A histidine flanked by two others was the most distinctive residue of the site on the target, a DUF7344 domain-containing protein from Halopelagius. Around it lay a largely helical surface bearing both acidic and basic side chains.

The target sequence was: MAVTENRTLPSEDLDEQLALLANDQRRAIVEILAEENRSHHVHLLAGWTAAEERGVPLDALPEQAVERMEVKLHHHHLPKLDEAGIVEYDAEENRAAPGPEMATARRLIESVRSARMN

The starting design, an 88-residue minibinder, was: NRRRRYERALRFYARMSESMLDILLEIVSSDDPEYDDDLVDSVLISLDLYFSKKPEAINRFRSKLEAAAARASEHPRRVLEEILEQAQ

Structure prediction before any mutation:
């Protein structure tokens, strides 16, 4: 059987995905959204991301920590993930969902995690 | 395009609260290395667009805008000062 490299995008796209996923906060966003294939309110996603970053329960976060993460999601993380197809960001409805490239992004994250365990 | 993406982000801020404005101004004026240039520029563009559409809000938030401009480095300061001039 011939193995096609259909998932091997131009090196520019692969480089872009790796650069995007080098950021700890963006990796957390991807992993949270990958848990369920549905849309989530950005405010809740921001809270879960900030909680994961700090290693605390959501209800232990200061309100400003959630608001700061929400600003970063709206201005930086979600537009970048949306442009790469990893997330579908709906700014008007204040929601984000897994995009068509989520499966590829998740596999990249898992490969890096597996390599680090050795 | 970039302007349309920034205008969509502004719908999130349709009602600018003092708490949210404080966060936006901290991002553009603090020199915190966690806030990279891309984020700072995105927030500056959004502030400029917000106040150009709602110039009456400039006076409501004038003291905050002035304090942020006073502590900001050259580029964010110039943008904030241009916003403040719109109310004259």
């Amino acid at each position: 059987m011939a193995v096609t490299e259909n998932r091997t995008l131009p090196s520019e796209d692969l480089d872009e995905q790796l650069a995007l996923l080098a950021n700890d906060q963006r990796r957390a966003i991807v992993e949270i959204l990958a848990e369920e294939n549905r849309s989530h309110h950005v405010h809740l996603l921001a809270g879960w991301t900030a909680a994961e970053e700090r290693g605390v329960p959501l209800d232990a976060l200061p309100e400003q920590a959630v608001e700061r993460m929400e600003v970063k999601l709206h201005h930086h993380h979600l537009p970048k993930l949306d442009e790469a197809g990893i997330v579908e960001y709906d700014a008007e409805e204040n929601r984000a969902a897994p995009g068509p490239e989520m499966a590829t992004a998740r596999r990249l994250i898992e490969s890096v995690r597996s390599a680090r365990m050795n | 395009n970039r302007r349309r993406r920034y205008e969509r982000a502004l719908r999130f801020y349709a009602r600018m609260s003092e708490s949210m404005l404080d966060i936006l101004l901290e991002i553009v004026s603090s020199d915190d290395p966690e806030y990279d240039d891309d984020l700072v520029d995105s927030v500056l563009i959004s502030l400029d667009l917000y106040f150009s559409k709602k110039p009456e809000a400039i006076n409501r938030f004038r003291s905050k805008l002035e304090a942020a401009a006073a502590r900001a480095s050259e580029h964010p300061r110039r943008v904030l000062e241009e916003i403040l001039e719109q109310a004259q």

All structures and effects on binding were computed from a predicted interface, and none was measured. Mutations were made only in the binder, always on the best design so far, and were carried forward only if they improved on it. The starting design could not be placed reliably on the target.

With Val43Trp, in the second helix, the binder was predicted to bind the target worse. Neither the valine nor the bulkier tryptophan gave a dependable complex, so no contact could explain the decline.

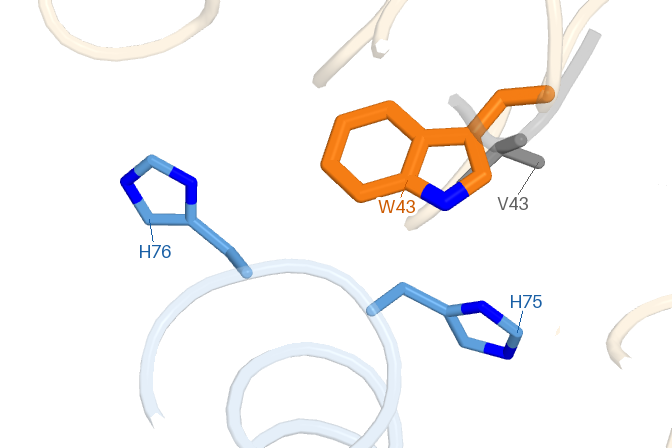
Val43Trp near target His75 and His76, with the old side chain gray, the new one orange and target residues blue. Each close-up shows one of several predicted models, with close polar atoms joined by dashes; some don't hold up in repeat predictions, and the text doesn't count them.

The expected effect of Glu26Tyr on affinity was detrimental. Exchanging a carboxylate for an aromatic ring in the first helix left the binding mode unresolved, and the starting design was retained.

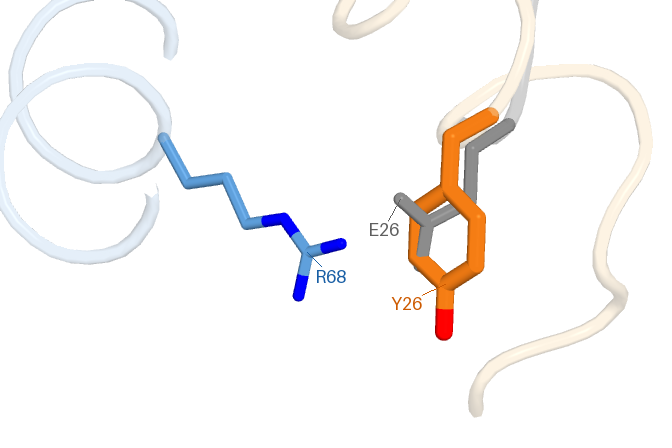
Glu26Tyr with target Arg68.

In the computational screen, Arg15Gln with Met20Asp was predicted to strengthen binding greatly. These first-helix mutations produced a well-defined complex, although their own contacts did not explain why: Gln15 had no persistent partner, and Asp20 lay near the like-charged target Glu67. Neither could be credited separately, and both were carried forward.

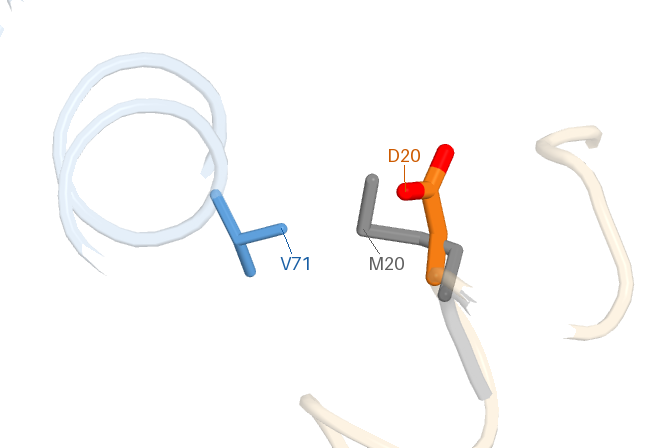
Met20Asp with target Val71, the old binder superimposed on the new pose.

Upon introduction of Arg5Asn, Glu26Arg and Tyr35Phe, the complex was predicted to form far less readily. Binder Arg5 and Glu26 had made salt bridges with target Asp82 and Arg68, respectively, while Tyr35, in a binder loop, had rested against target Lys72. The variant had no reliable placement, plausibly because one paired charge was removed and another reversed.

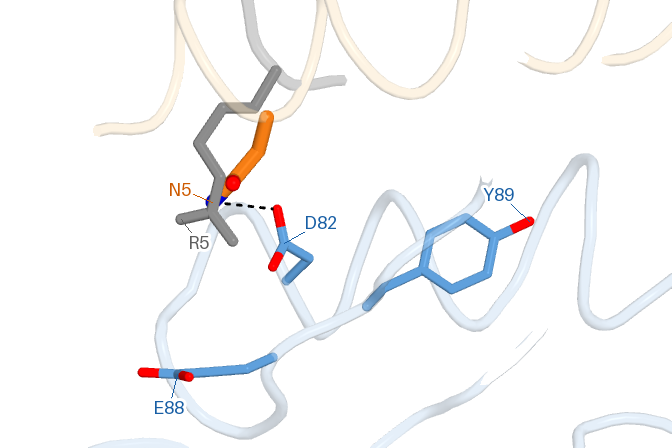
Arg5Asn with target Asp82, Glu88 and Tyr89.

Tyr13Lys with Glu26Tyr probably left the binder holding the target far less tightly, as modelled. Binder Tyr13 had packed against target His74 and His75, where a flexible, charged lysine would be a poor substitute for a ring. The acid that paired with target Arg68 was removed at the same time, and no defined complex remained.

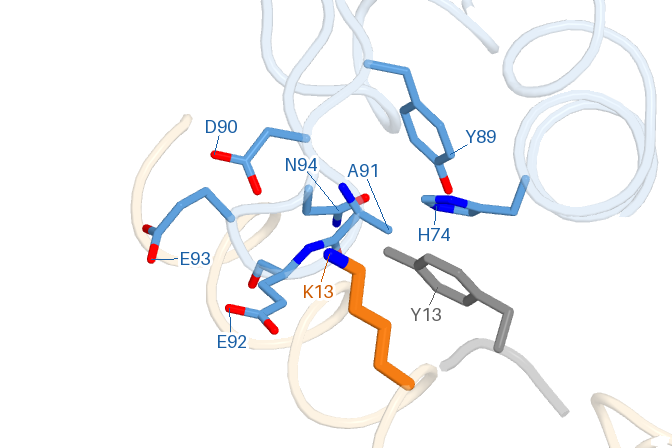
Tyr13Lys overlaid on the earlier pose, with target residues including His74, Tyr89 and Asn94.

When Ala14Pro, Ser42Gln and Ile45Asp were made, the binder was expected to bind far worse. Of the original residues, only Ser42 had engaged the target steadily, packing and hydrogen bonding at His76. The loss of a credible pose could have reflected the longer glutamine, a proline disrupting the first helix, or a charge replacing a hydrophobic residue in the second.

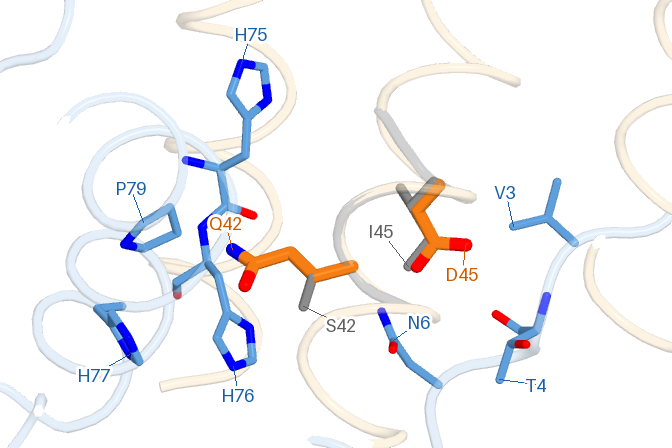
Ser42Gln and Ile45Asp overlaid on the earlier pose, with target residues including His75, His76 and Pro79.

The computed effect of Ile23Val on affinity was unfavorable. The first-helix isoleucine had lain against target Glu67 and Val71, whereas valine met Arg68 and Val71 in a shifted complex. Binder Arg8 and Phe12 gained contacts with target Asp82 and Pro79, respectively, but binder Tyr6 left Pro79 and binder Tyr13 left target His74 and His75. The extra carbon of isoleucine thus appeared to help position the whole helix.

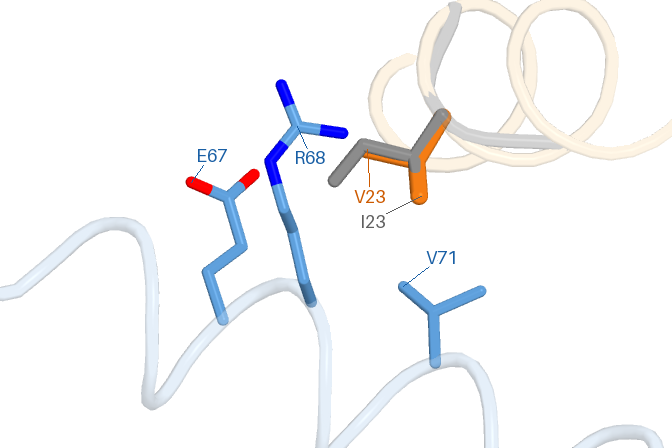
Ile23Val with target Glu67, Arg68 and Val71.

The screen predicted that Arg2Val with Ile27Val would weaken binding greatly. Binder Arg2 had packed against target Glu83 and hydrogen bonded to its backbone, which a valine side chain could not do, while Ile27 had no regular target contact. The placement became uncertain, and either mutation might have been responsible.

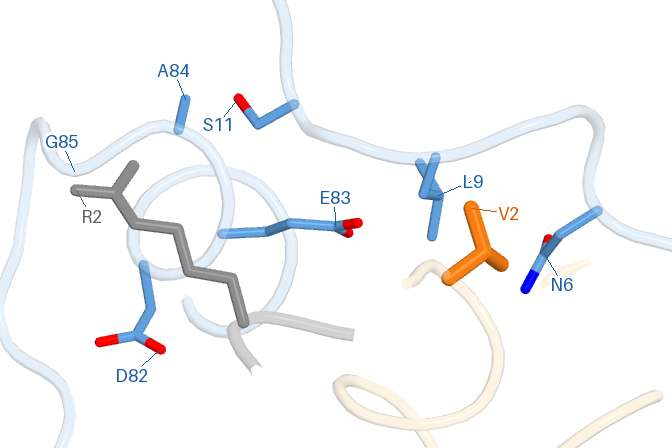
Arg2Val overlaid on the earlier pose, with target residues including Asp82, Glu83 and Ala84.

Following Phe12Gln, Asp48Ser and Glu82Arg, the modelled complex formed far less readily. Binder Phe12, in the first helix, had leaned on target Ala91 and Glu92, whereas glutamine only grazed Ala91. Binder positions 48 and 82 made no lasting contact before or after. New contacts from binder Arg3 to target Glu83, and from binder Tyr6 to target Lys80 and Glu83, evidently did not compensate.

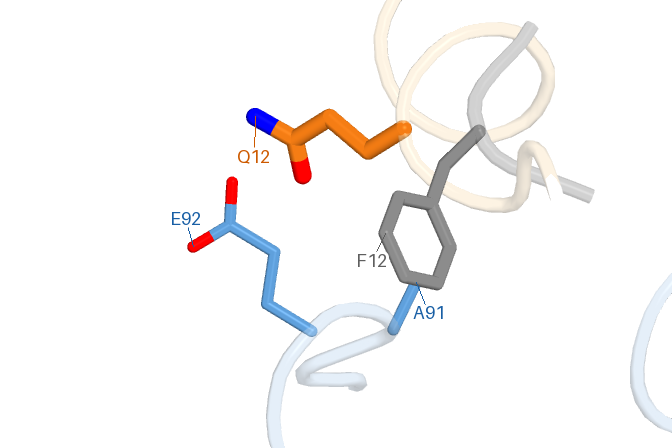
Phe12Gln with target Ala91 and Glu92.

Phe12Asn, again with Asp48Ser and Glu82Arg, was predicted to leave the binder less tightly bound. Asparagine merely brushed target Ala91 and Glu92, suggesting that a small amide could not replace the ring's packing, and the other two positions still had no stable partners. The binder shifted, separating its Glu34 from the like-charged target Glu53, without net benefit.

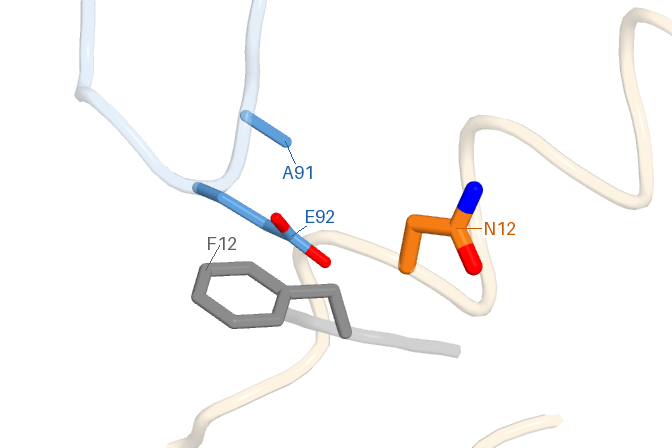
Phe12Asn with target Ala91 and Glu92.

With Phe12Asn alone, the binder was predicted to bind far worse. The ring that had met target Ala91 and Glu92 was gone, and the complex could no longer be modelled with confidence. The same mutation had cost less alongside Asp48Ser and Glu82Arg, so its companions mattered even without steady target contacts.

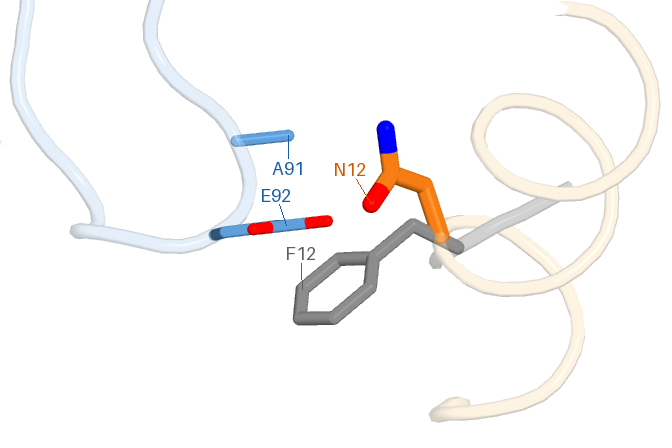
Phe12Asn overlaid on the earlier pose, with target Ala91 and Glu92.

The expected effect of Arg2Ala, Tyr6Lys and Leu39Arg on affinity was strongly detrimental. Binder Arg2 had contacted target Glu83, Tyr6 had met target Pro79, and Leu39 had nestled against target Lys72 and His76. No dependable pose survived. An arginine beside that lysine may have been repelled, although its effect was not isolated.

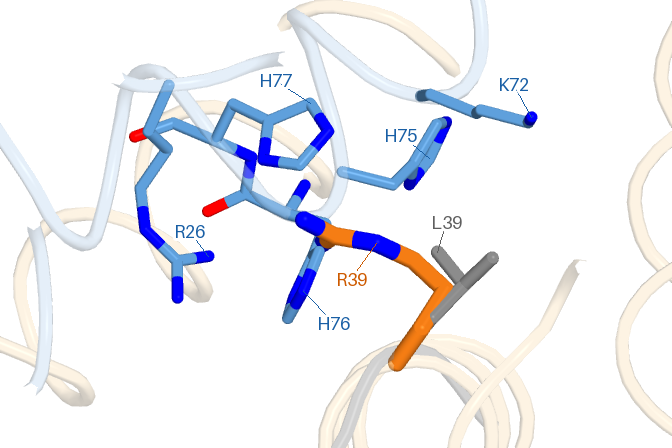
Leu39Arg overlaid on the earlier pose, with target residues including Arg26, Lys72 and His76.

In the screen, Glu34Asp with Leu39Val was predicted to weaken binding sharply. Glu34, in the binder loop, had formed a salt bridge with target Lys72 despite lying near target Glu53, and binder Leu39 had packed against the same lysine. Both mutations preserved chemistry while shortening the side chain, so the loss of a defined complex suggested that reach mattered at one or both positions.

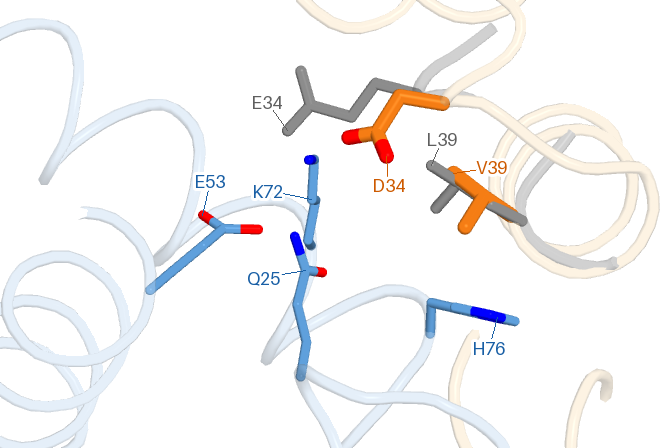
Glu34Asp and Leu39Val overlaid on the earlier pose, with target Gln25, Glu53, Lys72 and His76.

Upon introduction of Arg5Tyr, Phe12Leu and Met16Val, the complex was computed to form much less readily. These first-helix mutations removed the charge paired with target Asp82, the ring against target Ala91 and Glu92, and a methionine lightly touching target His75. The binder had no settled orientation, and the contributions could not be separated.

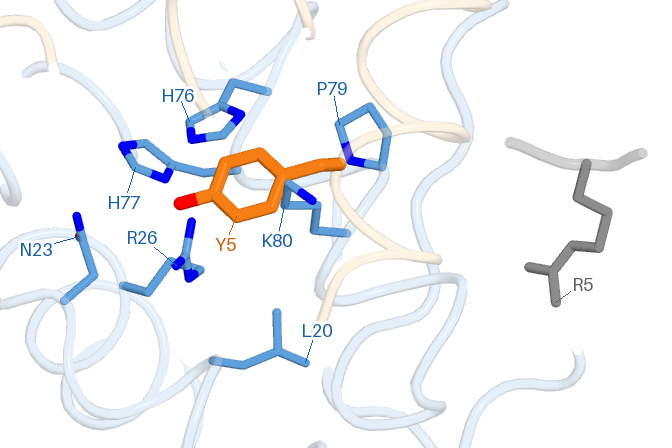
Arg5Tyr overlaid on the earlier pose, with target residues including His76, Pro79 and Lys80.

Glu82Arg alone probably loosened binding, according to the prediction. This fourth-helix position held no steady target contact with either charge, yet the binder moved. Its Arg8 paired with target Glu83 and its Phe12 reached target Pro79 and Tyr89, while its Tyr6, Tyr13 and Asp20 left target Pro79, His74 and Glu67, respectively. The effect was presumably indirect.

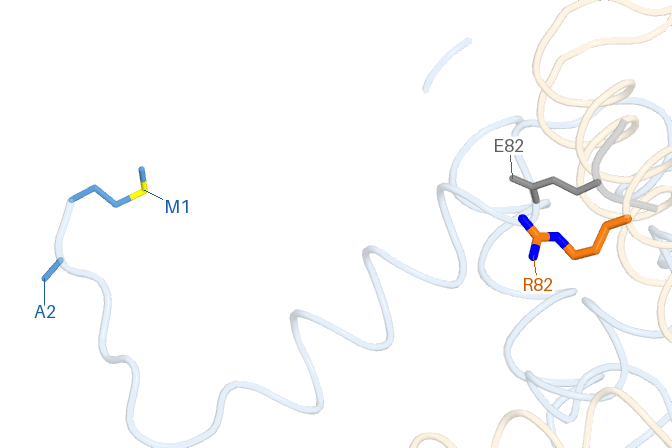
Glu82Arg with target Met1 and Ala2.

When Arg4Glu, Met16Tyr and Ser17Ala were made, the binder was predicted to bind better. None of the new first-helix residues contacted the target consistently, and the glancing contact of Met16 with target His75 disappeared. However, binder Asp20 moved away from target Glu67 to pack against target Val71 and hydrogen bond with His75. Trading repulsion for a hydrogen bond plausibly explained the gain, and all three mutations were carried forward.

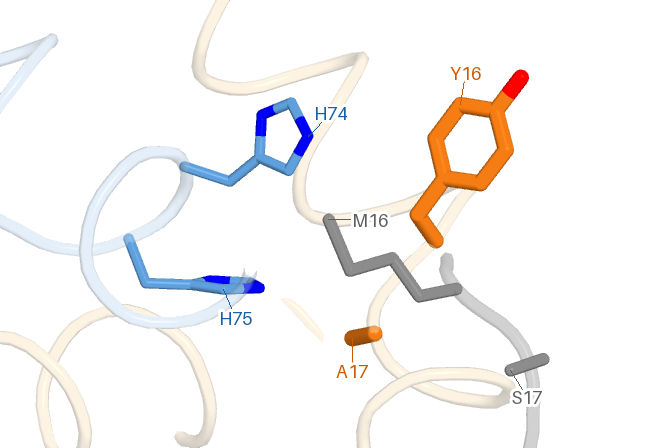
Met16Tyr and Ser17Ala with target His74 and His75.

The predicted effect of Asp48Ser on affinity was detrimental. Neither side chain at this second-helix position had a persistent partner on the target, so the contacts offered no explanation.

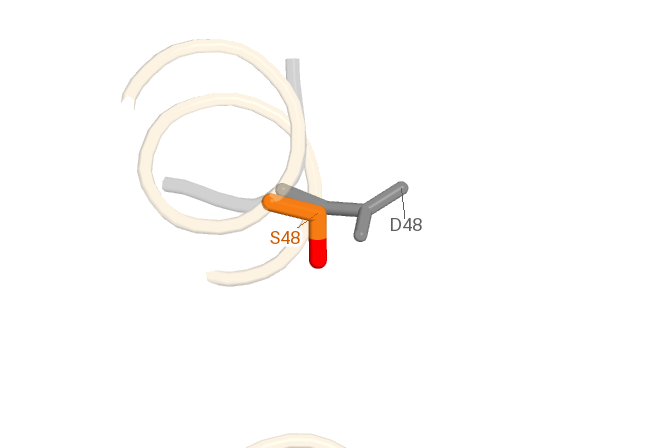
Asp48Ser, with no target residue close enough to be drawn.

In the screen, Asp36Ser with Ser46Thr was predicted to weaken binding greatly. Asp36, in the binder loop, had only skimmed target Asn23, whereas Ser46, in the second helix, had packed and hydrogen bonded at target His75. The variant could not be placed reliably. Threonine kept the hydroxyl, but its added methyl may have crowded the histidine, although the loop mutation could also have contributed.

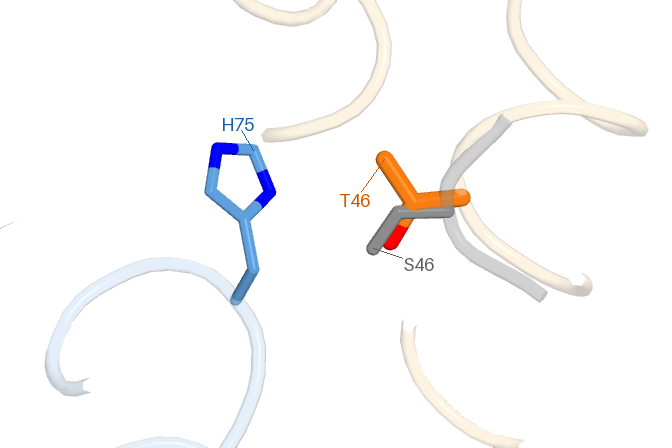
Ser46Thr with target His75.

Upon introduction of Phe12Arg, the complex was predicted to form far more readily. Phenylalanine had rested on target Ala91, whereas arginine formed a salt bridge with target Asp82. Binder Tyr16 gained packing against target Asn94, binder Asp20 added a hydrogen bond to target His74 and packing against His75, and binder Glu34 escaped target Glu53. Arginine's length and positive charge seemed to supply what the neutral amides had lacked, and the mutation was kept.

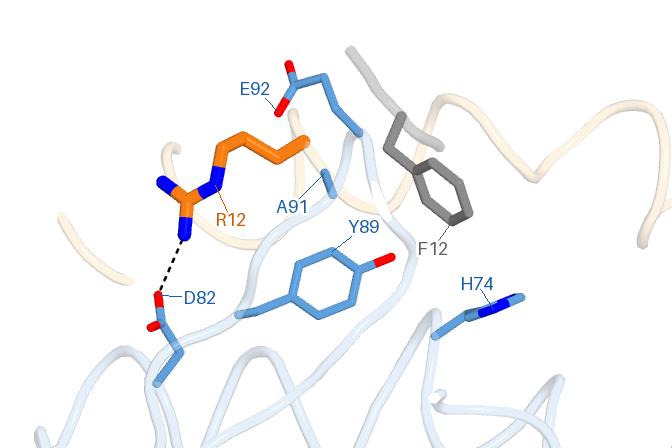
Phe12Arg with target His74, Asp82, Tyr89, Ala91 and Glu92.

The best design overall carried Arg4Glu, Phe12Arg, Arg15Gln, Met16Tyr, Ser17Ala and Met20Asp. It had a confidently modelled interface and was predicted to bind far better than the starting design.

Its sequence was: NRRERYERALRRYAQYAESDLDILLEIVSSDDPEYDDDLVDSVLISLDLYFSKKPEAINRFRSKLEAAAARASEHPRRVLEEILEQAQ

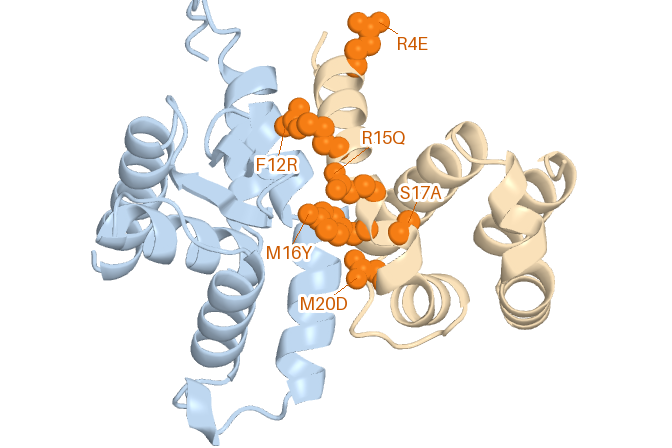
The final complex, with the target pale blue, the binder pale orange and side chains that differ from the start as orange spheres.

Taken together, the predictions favored a binder that surrounded the target's histidines with compact hydrogen-bonding side chains: Asp20 at target His74 and His75, Ser46 at His75, and Ser42 at His76. Aromatic and aliphatic residues supplied the neighboring packing. Binder Tyr13 covered target His74, Leu78, Pro79 and Tyr89, supported along the first helix by Tyr6, Leu10 and Tyr16. Binder Ile23 and Leu24 met target Val71, and binder Leu39 lay against target Lys72 and His76. Complementary charges completed the interface, with a long basic residue at binder position 12 facing target Asp82, and binder Glu26, Glu34 and Asp38 facing target Arg68, Lys72 and Lys80, respectively.

Single mutations argued against a shorter side chain at binder position 23, asparagine at 12 and, in the starting design, tyrosine at 26 or tryptophan at 43. They also favored retaining binder Asp48 and Glu82, although neither steadily touched the target. With less certainty, because the mutations came in groups, the predictions disfavored removing or shortening paired charges, replacing packing residues with basic ones at binder positions 6, 13 and 39, placing proline in the first helix, and enlarging the serines that faced the histidines.